The starting design was a 63-residue minibinder that laid two helices against a mostly helical face of its target, a BRCT domain-containing protein from Bacillota.

Target sequence: MLLDNELKIDVASDATKIVMKRIIGARSISELRSYLKSIGLEELTPEIDNFQPNGDIYVLGDLSIKDNIVYQIFKDLSIDVNRVKIVKGYNEFKTYNFNRFQYDTSVRLIFAGPIPHSTKDKGEYSSVIARMEREEGFPKIVRLGTEGSLKITKTNLKDAIIKEIESNYLDTN

Starting binder: SKLQKKLDKAKAKYLAENEEIIKQAAEADKAGDEKRLKKVVEKFAKHLMNMIEVFVDIIIQMH

Modelled complex:
């Protein structure tokens, strides 16, 4: 069936109003970006930092250092230790839902260290971290160590935090 | 607020421009002027893209 000009004009008028309503009515930058993606205009929401500057900071991984040392490193760098959440241990990781981070703007940053060889819910650790880095809606991911040899040490954690402070991604308070 | 006032002003502007462009399209169609109608459709496409860019920018700033 061919579209005649009168129908094309009517549809165009209605479509403009619908698009305007969807853009104006977006409840979050994530919702706006998702809508624009659906109509091929995702690039119109350039890099918008949706994550709260004072949001939680997660340290994921099997720690080579004690928890209190992790907290002290953040404290020494003038970051509120109440923001710091440590997720470690094989049993915790094997049931951990890493999807909980997706679109959670209360999480500012995730430091990724080594996790147990096998996580039941999500497959290999490398795949989980890579997915979180690739997919929309996850907070910034910072790997500690190298991809094939992740490790959380006093030095590499401290240096990573300093880098994020110097780039103004983390604020001191 | 300043951003809300800017949004309201832009809404009124683009709704009025949309009505004018639709009127021009209807007039060209009624006259059987296919060349003019094609030109108005091109004008409409530019208008729509400009509207989207303006509203996206305002909404980003509000959040």
């Amino acid at each position: 069936m061919l579209l005649d000009n009168e129908l094309k004009i009517d549809v165009a008028s209605d479509a403009t109003k619908i698009v305007m309503k969807r853009i104006i009515g977006a409840r979050s930058i994530s919702e706006l970006r998702s809508y624009l993606k659906s109509i091929g205009l995702e690039e119109l929401t350039p890099e918008i930092d949706n994550f709260q500057p004072n949001g939680d900071i997660y340290v994921l991984g099997d720690l080579s250092i004690k928890d209190n040392i992790v907290y002290q490193i953040f404290k020494d760098l003038s970051i509120d230790v109440n923001r710091v959440k440590i997720v470690k241990g094989y049993n915790e990781f094997k049931t951990y839902n890493f999807n909980r981070f997706q679109y959670d703007t209360s999480v500012r940053l995730i430091f990724a260290g080594p996790i147990p060889h096998s996580t039941k819910d999500k497959g290999e650790y490398s795949s989980v971290i890579a997915r979180m880095e690739r997919e929309e809606g996850f907070p910034k991911i910072v790997r500690l160590g190298t991809e094939g040899s992740l490790k959380i040490t006093k030095t590499n954690l401290k240096d990573a935090i300093i880098k994020e402070i110097e780039s103004n991604y983390l604020d001191t308070n | 607020s300043k951003l809300q006032k800017k949004l309201d002003k832009a809404k009124a502007k683009y709704l009025a421009e949309n009505e004018e462009i639709i009127k021009q399209a209807a007039e060209a169609d009624k006259a059987g002027d296919e060349k003019r109608l094609k030109k108005v459709v091109e004008k409409f496409a530019k208008h729509l893209m400009n509207m989207i860019e303006v509203f996206v920018d305002i909404i980003i700033q509000m959040h």

The binder's first helix ran along the target from N5 to I24. Its second helix came back over that stretch and continued onto a hydrophobic patch that included the target's I23, L32, L36, L41 and L44. All structures here, and whether each change helped or hurt binding, are computational predictions that no experiment has checked. Each candidate was made from the incumbent, the best design up to that point, and compared with it.

The first candidate carried L15F and D29Y in the first helix. L15 had rested on target M20, and D29 had hydrogen-bonded to target N5. The modelled interface deteriorated. No reliable bound arrangement emerged, so the lost carboxylate and the bulk of either ring are only possible causes.

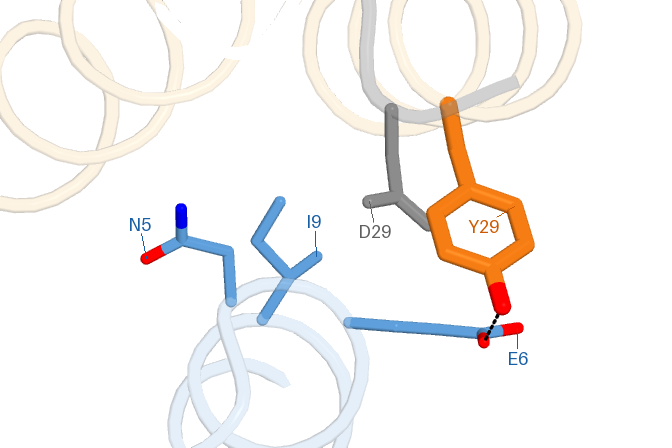
D29Y near target N5, E6 and I9, with the old side chain gray, the new one orange and target residues blue. In every panel, a dashed line is a polar contact in that particular model; the text goes by what most predictions agree on, which may be fewer bonds.

Next came A26R in the first helix and F44L in the second. The binder's A26 had only grazed target I9, while F44 lay against target A12. The pair was predicted to be beneficial and became the incumbent. R26 packed on I9 and formed a salt bridge with target D10, the new leucine scarcely reached A12, and binder E19 gained a salt bridge to target K17. The added charge pairing is a plausible reason, though neither mutation was tested alone.

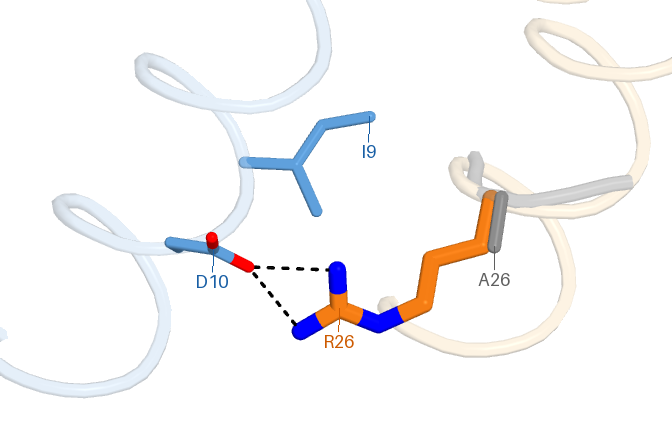
A26R beside target I9 and D10.

L15V and N18S shortened two first-helix residues that had touched target M20 and T16, respectively. The prediction was neutral, and the incumbent stayed. V15 still reached M20, but S18 hardly met T16. Binder I22 shifted from target I9 to A12, and the E19 salt bridge disappeared, suggesting some tolerance for rearrangement along this helix.

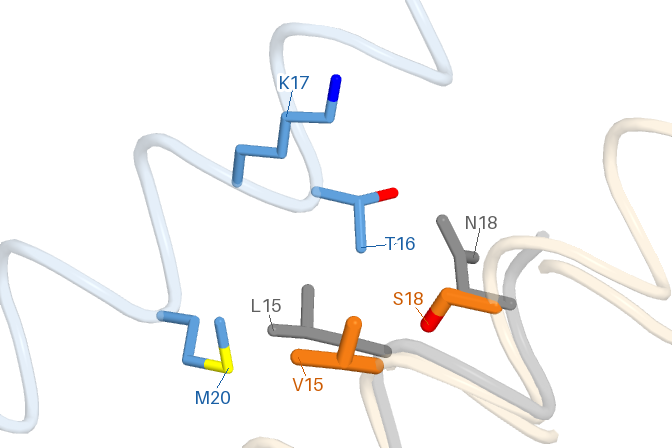
L15V and N18S with target T16, K17 and M20.

L37M and I59R sat at opposite ends of the second helix, where L37 had contacted target N5 and I59 had covered target I23, I24 and L32. Together they were predicted to be deleterious. M37 added a contact with target I9, while R59 left L32 and hydrogen-bonded to the backbone of target I24 and A26. Binder L48 and V56 also lost packing. The new hydrogen bonds may not have repaid the cost of bringing a charge onto a nonpolar surface.

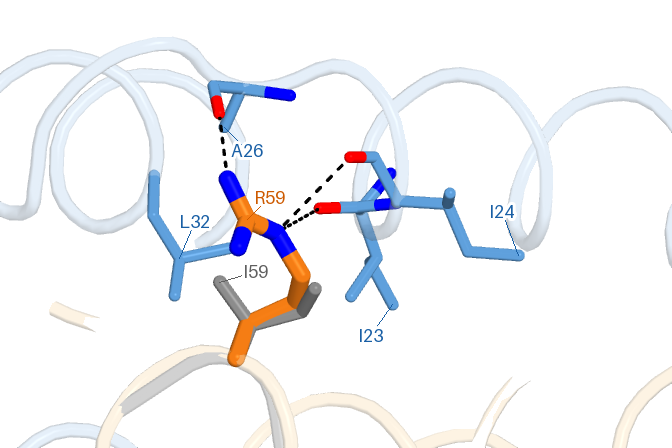
I59R among target I23, I24, A26 and L32.

Another candidate combined E19H, at the salt bridge to target K17, with F55Y, at a second-helix ring lying on target M20 and I24. The modelled interface deteriorated sharply, and the binder could not be placed with confidence. Removing the charge pair or burying a tyrosine hydroxyl could each have contributed.

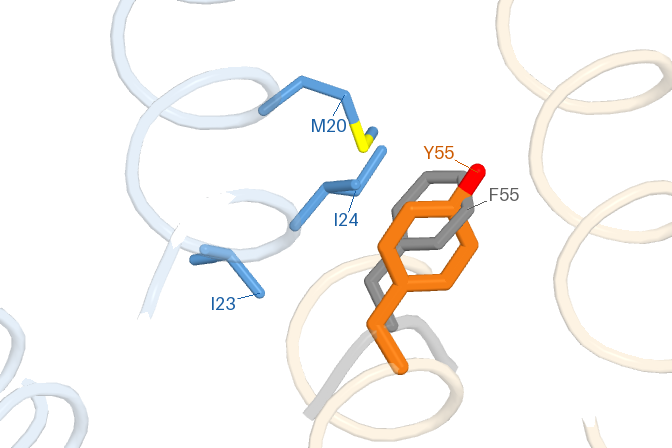
F55Y with target M20, I23 and I24.

I59E alone replaced the isoleucine that touched target I23, I24 and L32. It was predicted to be deleterious. The glutamate kept I23 and I24 but lost L32, although binder M49 and I52 picked up target L44. Since candidates with either charge here fared worse, position 59 probably needs a nonpolar side chain.

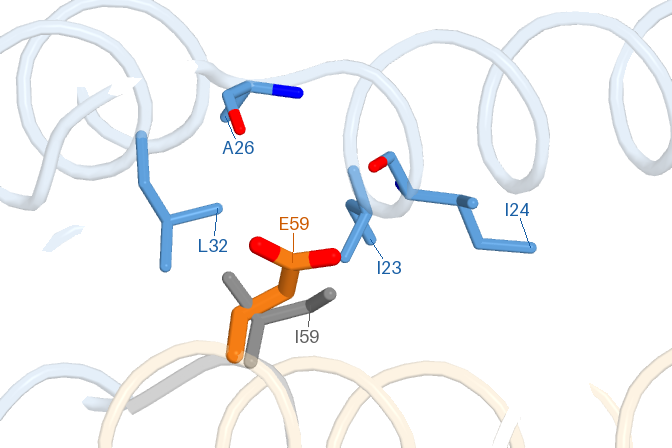
I59E alongside target I23, I24, A26 and L32.

V56I enlarged a second-helix valine nestled among target I23, L32, L36 and L44. The modelled interface deteriorated. I56 no longer touched I23, binder I52 lost target L41, and binder I59 lost L32, despite new contacts from M49 and I52 to target L44. The site seems tight enough that one extra carbon disturbs the neighbouring packing.

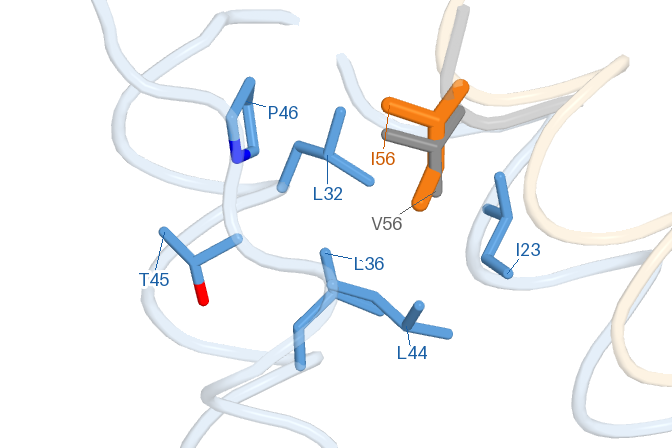
V56I surrounded by target I23, L32, L36, L44, T45 and P46.

L37Q and V56Y changed the leucine on target N5 and that same valine in the hydrophobic patch. The combination was predicted to be strongly deleterious and gave no trustworthy pose. If isoleucine already crowded position 56, tyrosine would likely crowd it more, although a contribution from Q37 cannot be excluded.

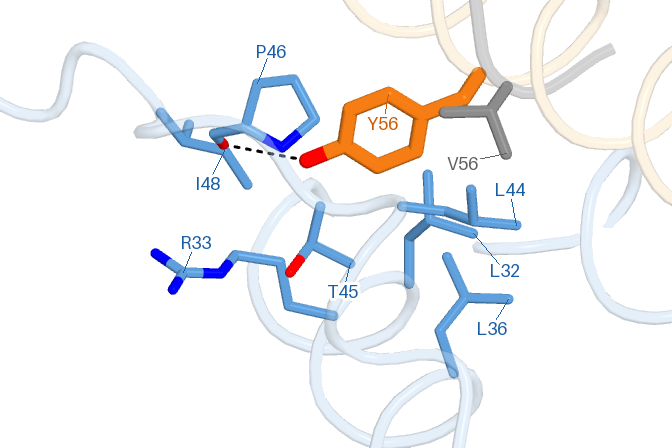
V56Y with nearby target residues including L32, L36 and L44.

N18L and L37R replaced residues resting on target T16 and N5, respectively. The modelled interface was essentially unchanged in quality, so neither was kept. L18 touched T16 and target K17, R37 stayed on N5, and binder E53 lost target L44. Both positions appear able to keep their contacts with quite different chemistry.

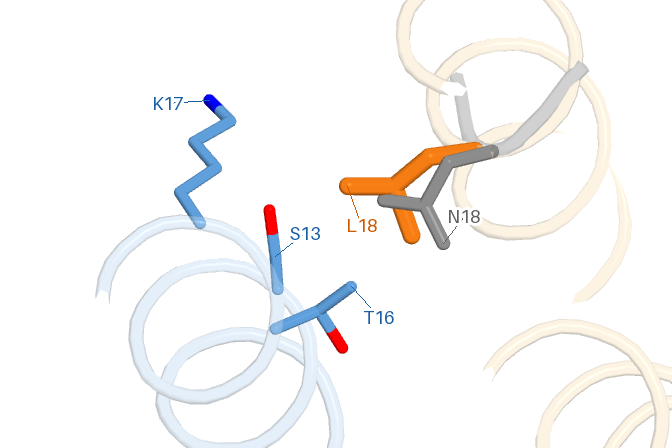
N18L next to target S13, T16 and K17.

I22H and V56E put polar groups at two hydrophobic positions. I22 had lain on target I9 and S13, and V56 in the patch around target L32 and L36. A large deterioration of the modelled interface followed, with no dependable placement of the binder. Burying a carboxylate among leucines is generally costly, but the histidine may share the blame.

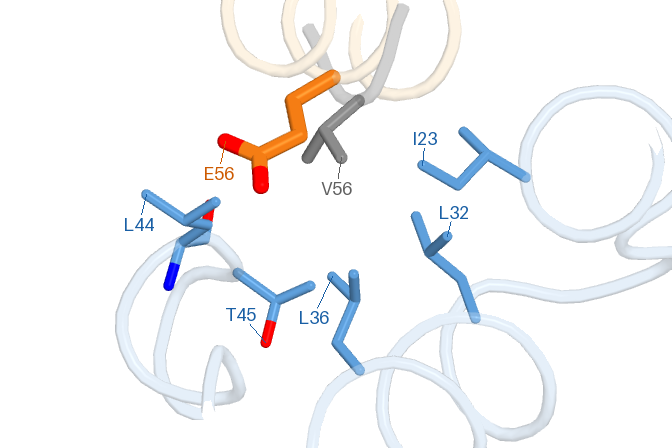
V56E laid onto the earlier design's pose, with target I23, L32, L36, L44 and T45.

V56Y was also paired with I60L, one helical turn along. V56 had occupied the hydrophobic patch, and I60 had leaned on target loop residues T45 and P46. This candidate was predicted to be highly deleterious, and its bound position was uncertain. Two similar results with different partner mutations point toward the tyrosine, without isolating it.

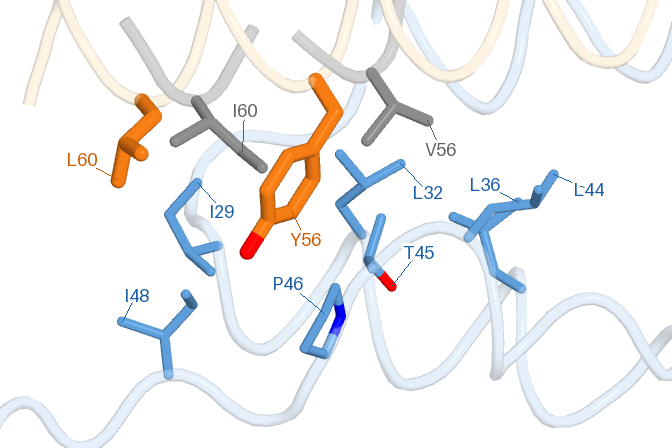
V56Y and I60L with target residues including I29, L32, L36, T45 and P46.

I22S and V56W shrank the residue on target I9 and S13 while enlarging the one facing target I23, L32, L36 and L44. The modelled interface deteriorated severely, leaving no credible complex to inspect. Tryptophan was probably too large for the site, and serine may have given up useful packing as well.

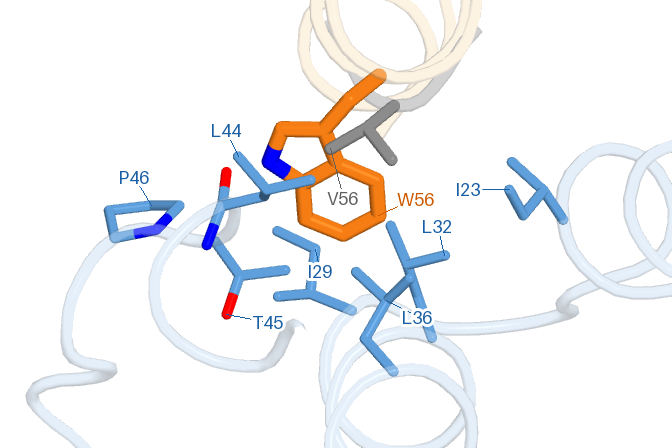
V56W superimposed on the earlier design's pose, near target residues including I23, L32, L36 and L44.

E34L and E53R removed two second-helix glutamates. E34 had brushed target N5, and E53 had packed against target L44. The predicted effect was deleterious. Both replacements made much the same contacts as before, and binder I22 lost target I9. These small differences do not clearly explain the result.

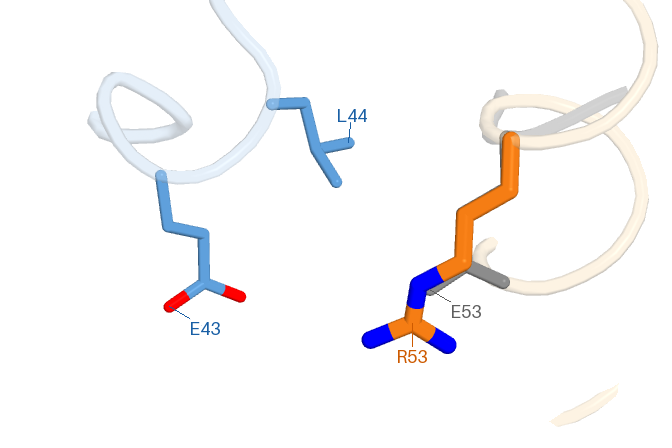
E53R beside target E43 and L44.

F55I exchanged the ring on target M20 and I24 for a branched aliphatic side chain. The modelled interface improved, making this the new incumbent. I55 contacted target I23 and I24, binder N18 gained a hydrogen bond to target T16, and I22 reached target A12. The E19 salt bridge and the contact between V56 and target L32 were lost. A smaller nonpolar residue may have let the helices settle more comfortably.

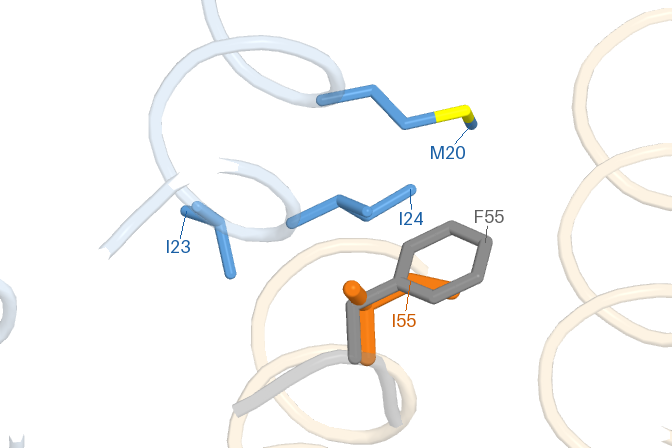
F55I against target M20, I23 and I24.

E34L was then combined with M49L in the second helix. In this incumbent, E34 hydrogen-bonded to target N5 and M49 lay on target L41. The mutations were predicted to be deleterious. Each leucine made only glancing contact with its partner, so the lost hydrogen bond, the loss of methionine's reach, or both could account for it.

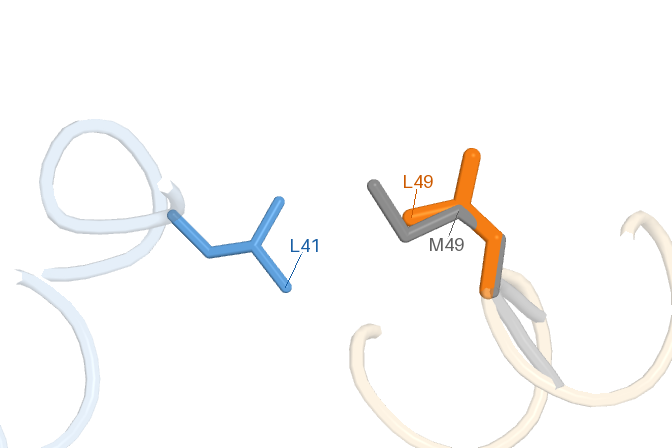
M49L next to target L41.

I55L and I59V altered two isoleucines that both sat on target I23 and I24. The modelled interface improved, and both mutations were carried forward. L55 now covered target M20 and I24, V59 covered target I23 and L32, and V56 regained L32. The pair seems to have spread its packing across more of the patch.

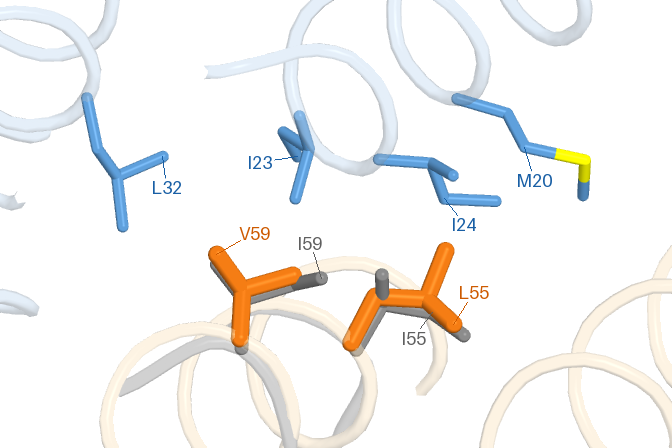
I59V and I55L with target M20, I23, I24 and L32.

V41M and L44H changed the middle of the binder's second helix, where V41 had no consistent target contact and L44 only skimmed target A12. Predicted to be beneficial, this candidate took over as incumbent. M41 reached target K8 and I9, while H44 packed on A12 and hydrogen-bonded to its backbone and to target T16. Binder I22, L37 and M51 also gained packing. Engaging an underused stretch probably helped, though the two contributions cannot be separated.

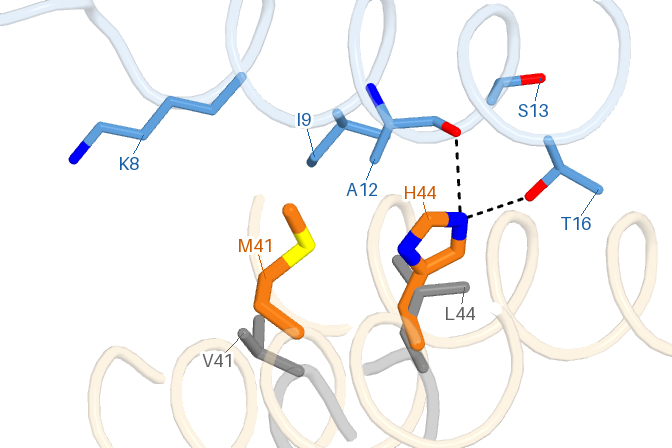
L44H and V41M facing target K8, I9, A12, S13 and T16.

K11E and D29N altered charges in the first helix. K11 had lain across target M20 and I24, and D29 had hydrogen-bonded to target N5 and touched I9. The pair was predicted to be neutral and was not retained. Those contacts persisted, N29 added a hydrogen bond to target E6, and binder R26 formed a salt bridge with E6. Competition from water may have limited the value of these extra polar contacts.

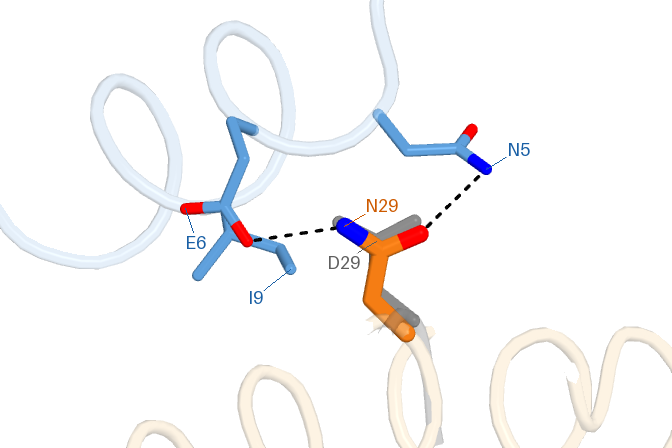
D29N near target N5, E6 and I9.

The best design overall therefore carried A26R, V41M, F44H, F55L and I59V relative to the start. Its interface was confidently modelled and predicted to be far better than the starting one.

Final binder: SKLQKKLDKAKAKYLAENEEIIKQAREADKAGDEKRLKKVMEKHAKHLMNMIEVLVDIVIQMH

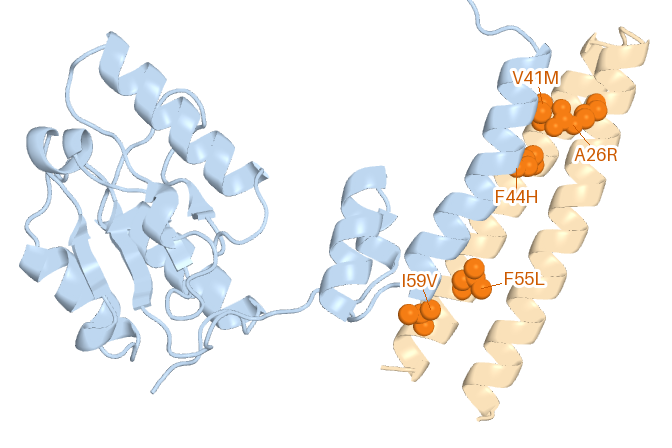
The whole final complex, with the target pale blue, the binder pale orange and side chains that differ from the start as orange spheres.

For this target, the predictions favor compact aliphatic side chains at the end of the binder's second helix. L55, V56 and V59, supported by I52 and I60, cover the surface around target M20, I23, I24, L32 and L36. Position 56 looks especially restrictive, since even isoleucine was unfavorable and every candidate with an aromatic or charged residue there did far worse. Charge at 59 is also best avoided.

Along the target helix from N5 to T16, the predictions favor reach and well-placed polar groups. On the binder, that means hydrophobic I22 and M41 on target I9, R26 paired with target D10, and H44 hydrogen-bonding to target A12 and T16, though this evidence comes from paired mutations. It also seems prudent to keep a hydrogen-bonding residue at 29, glutamates at 34 and 53, and methionine at 49. Binder positions 11, 18 and 37 appear more forgiving.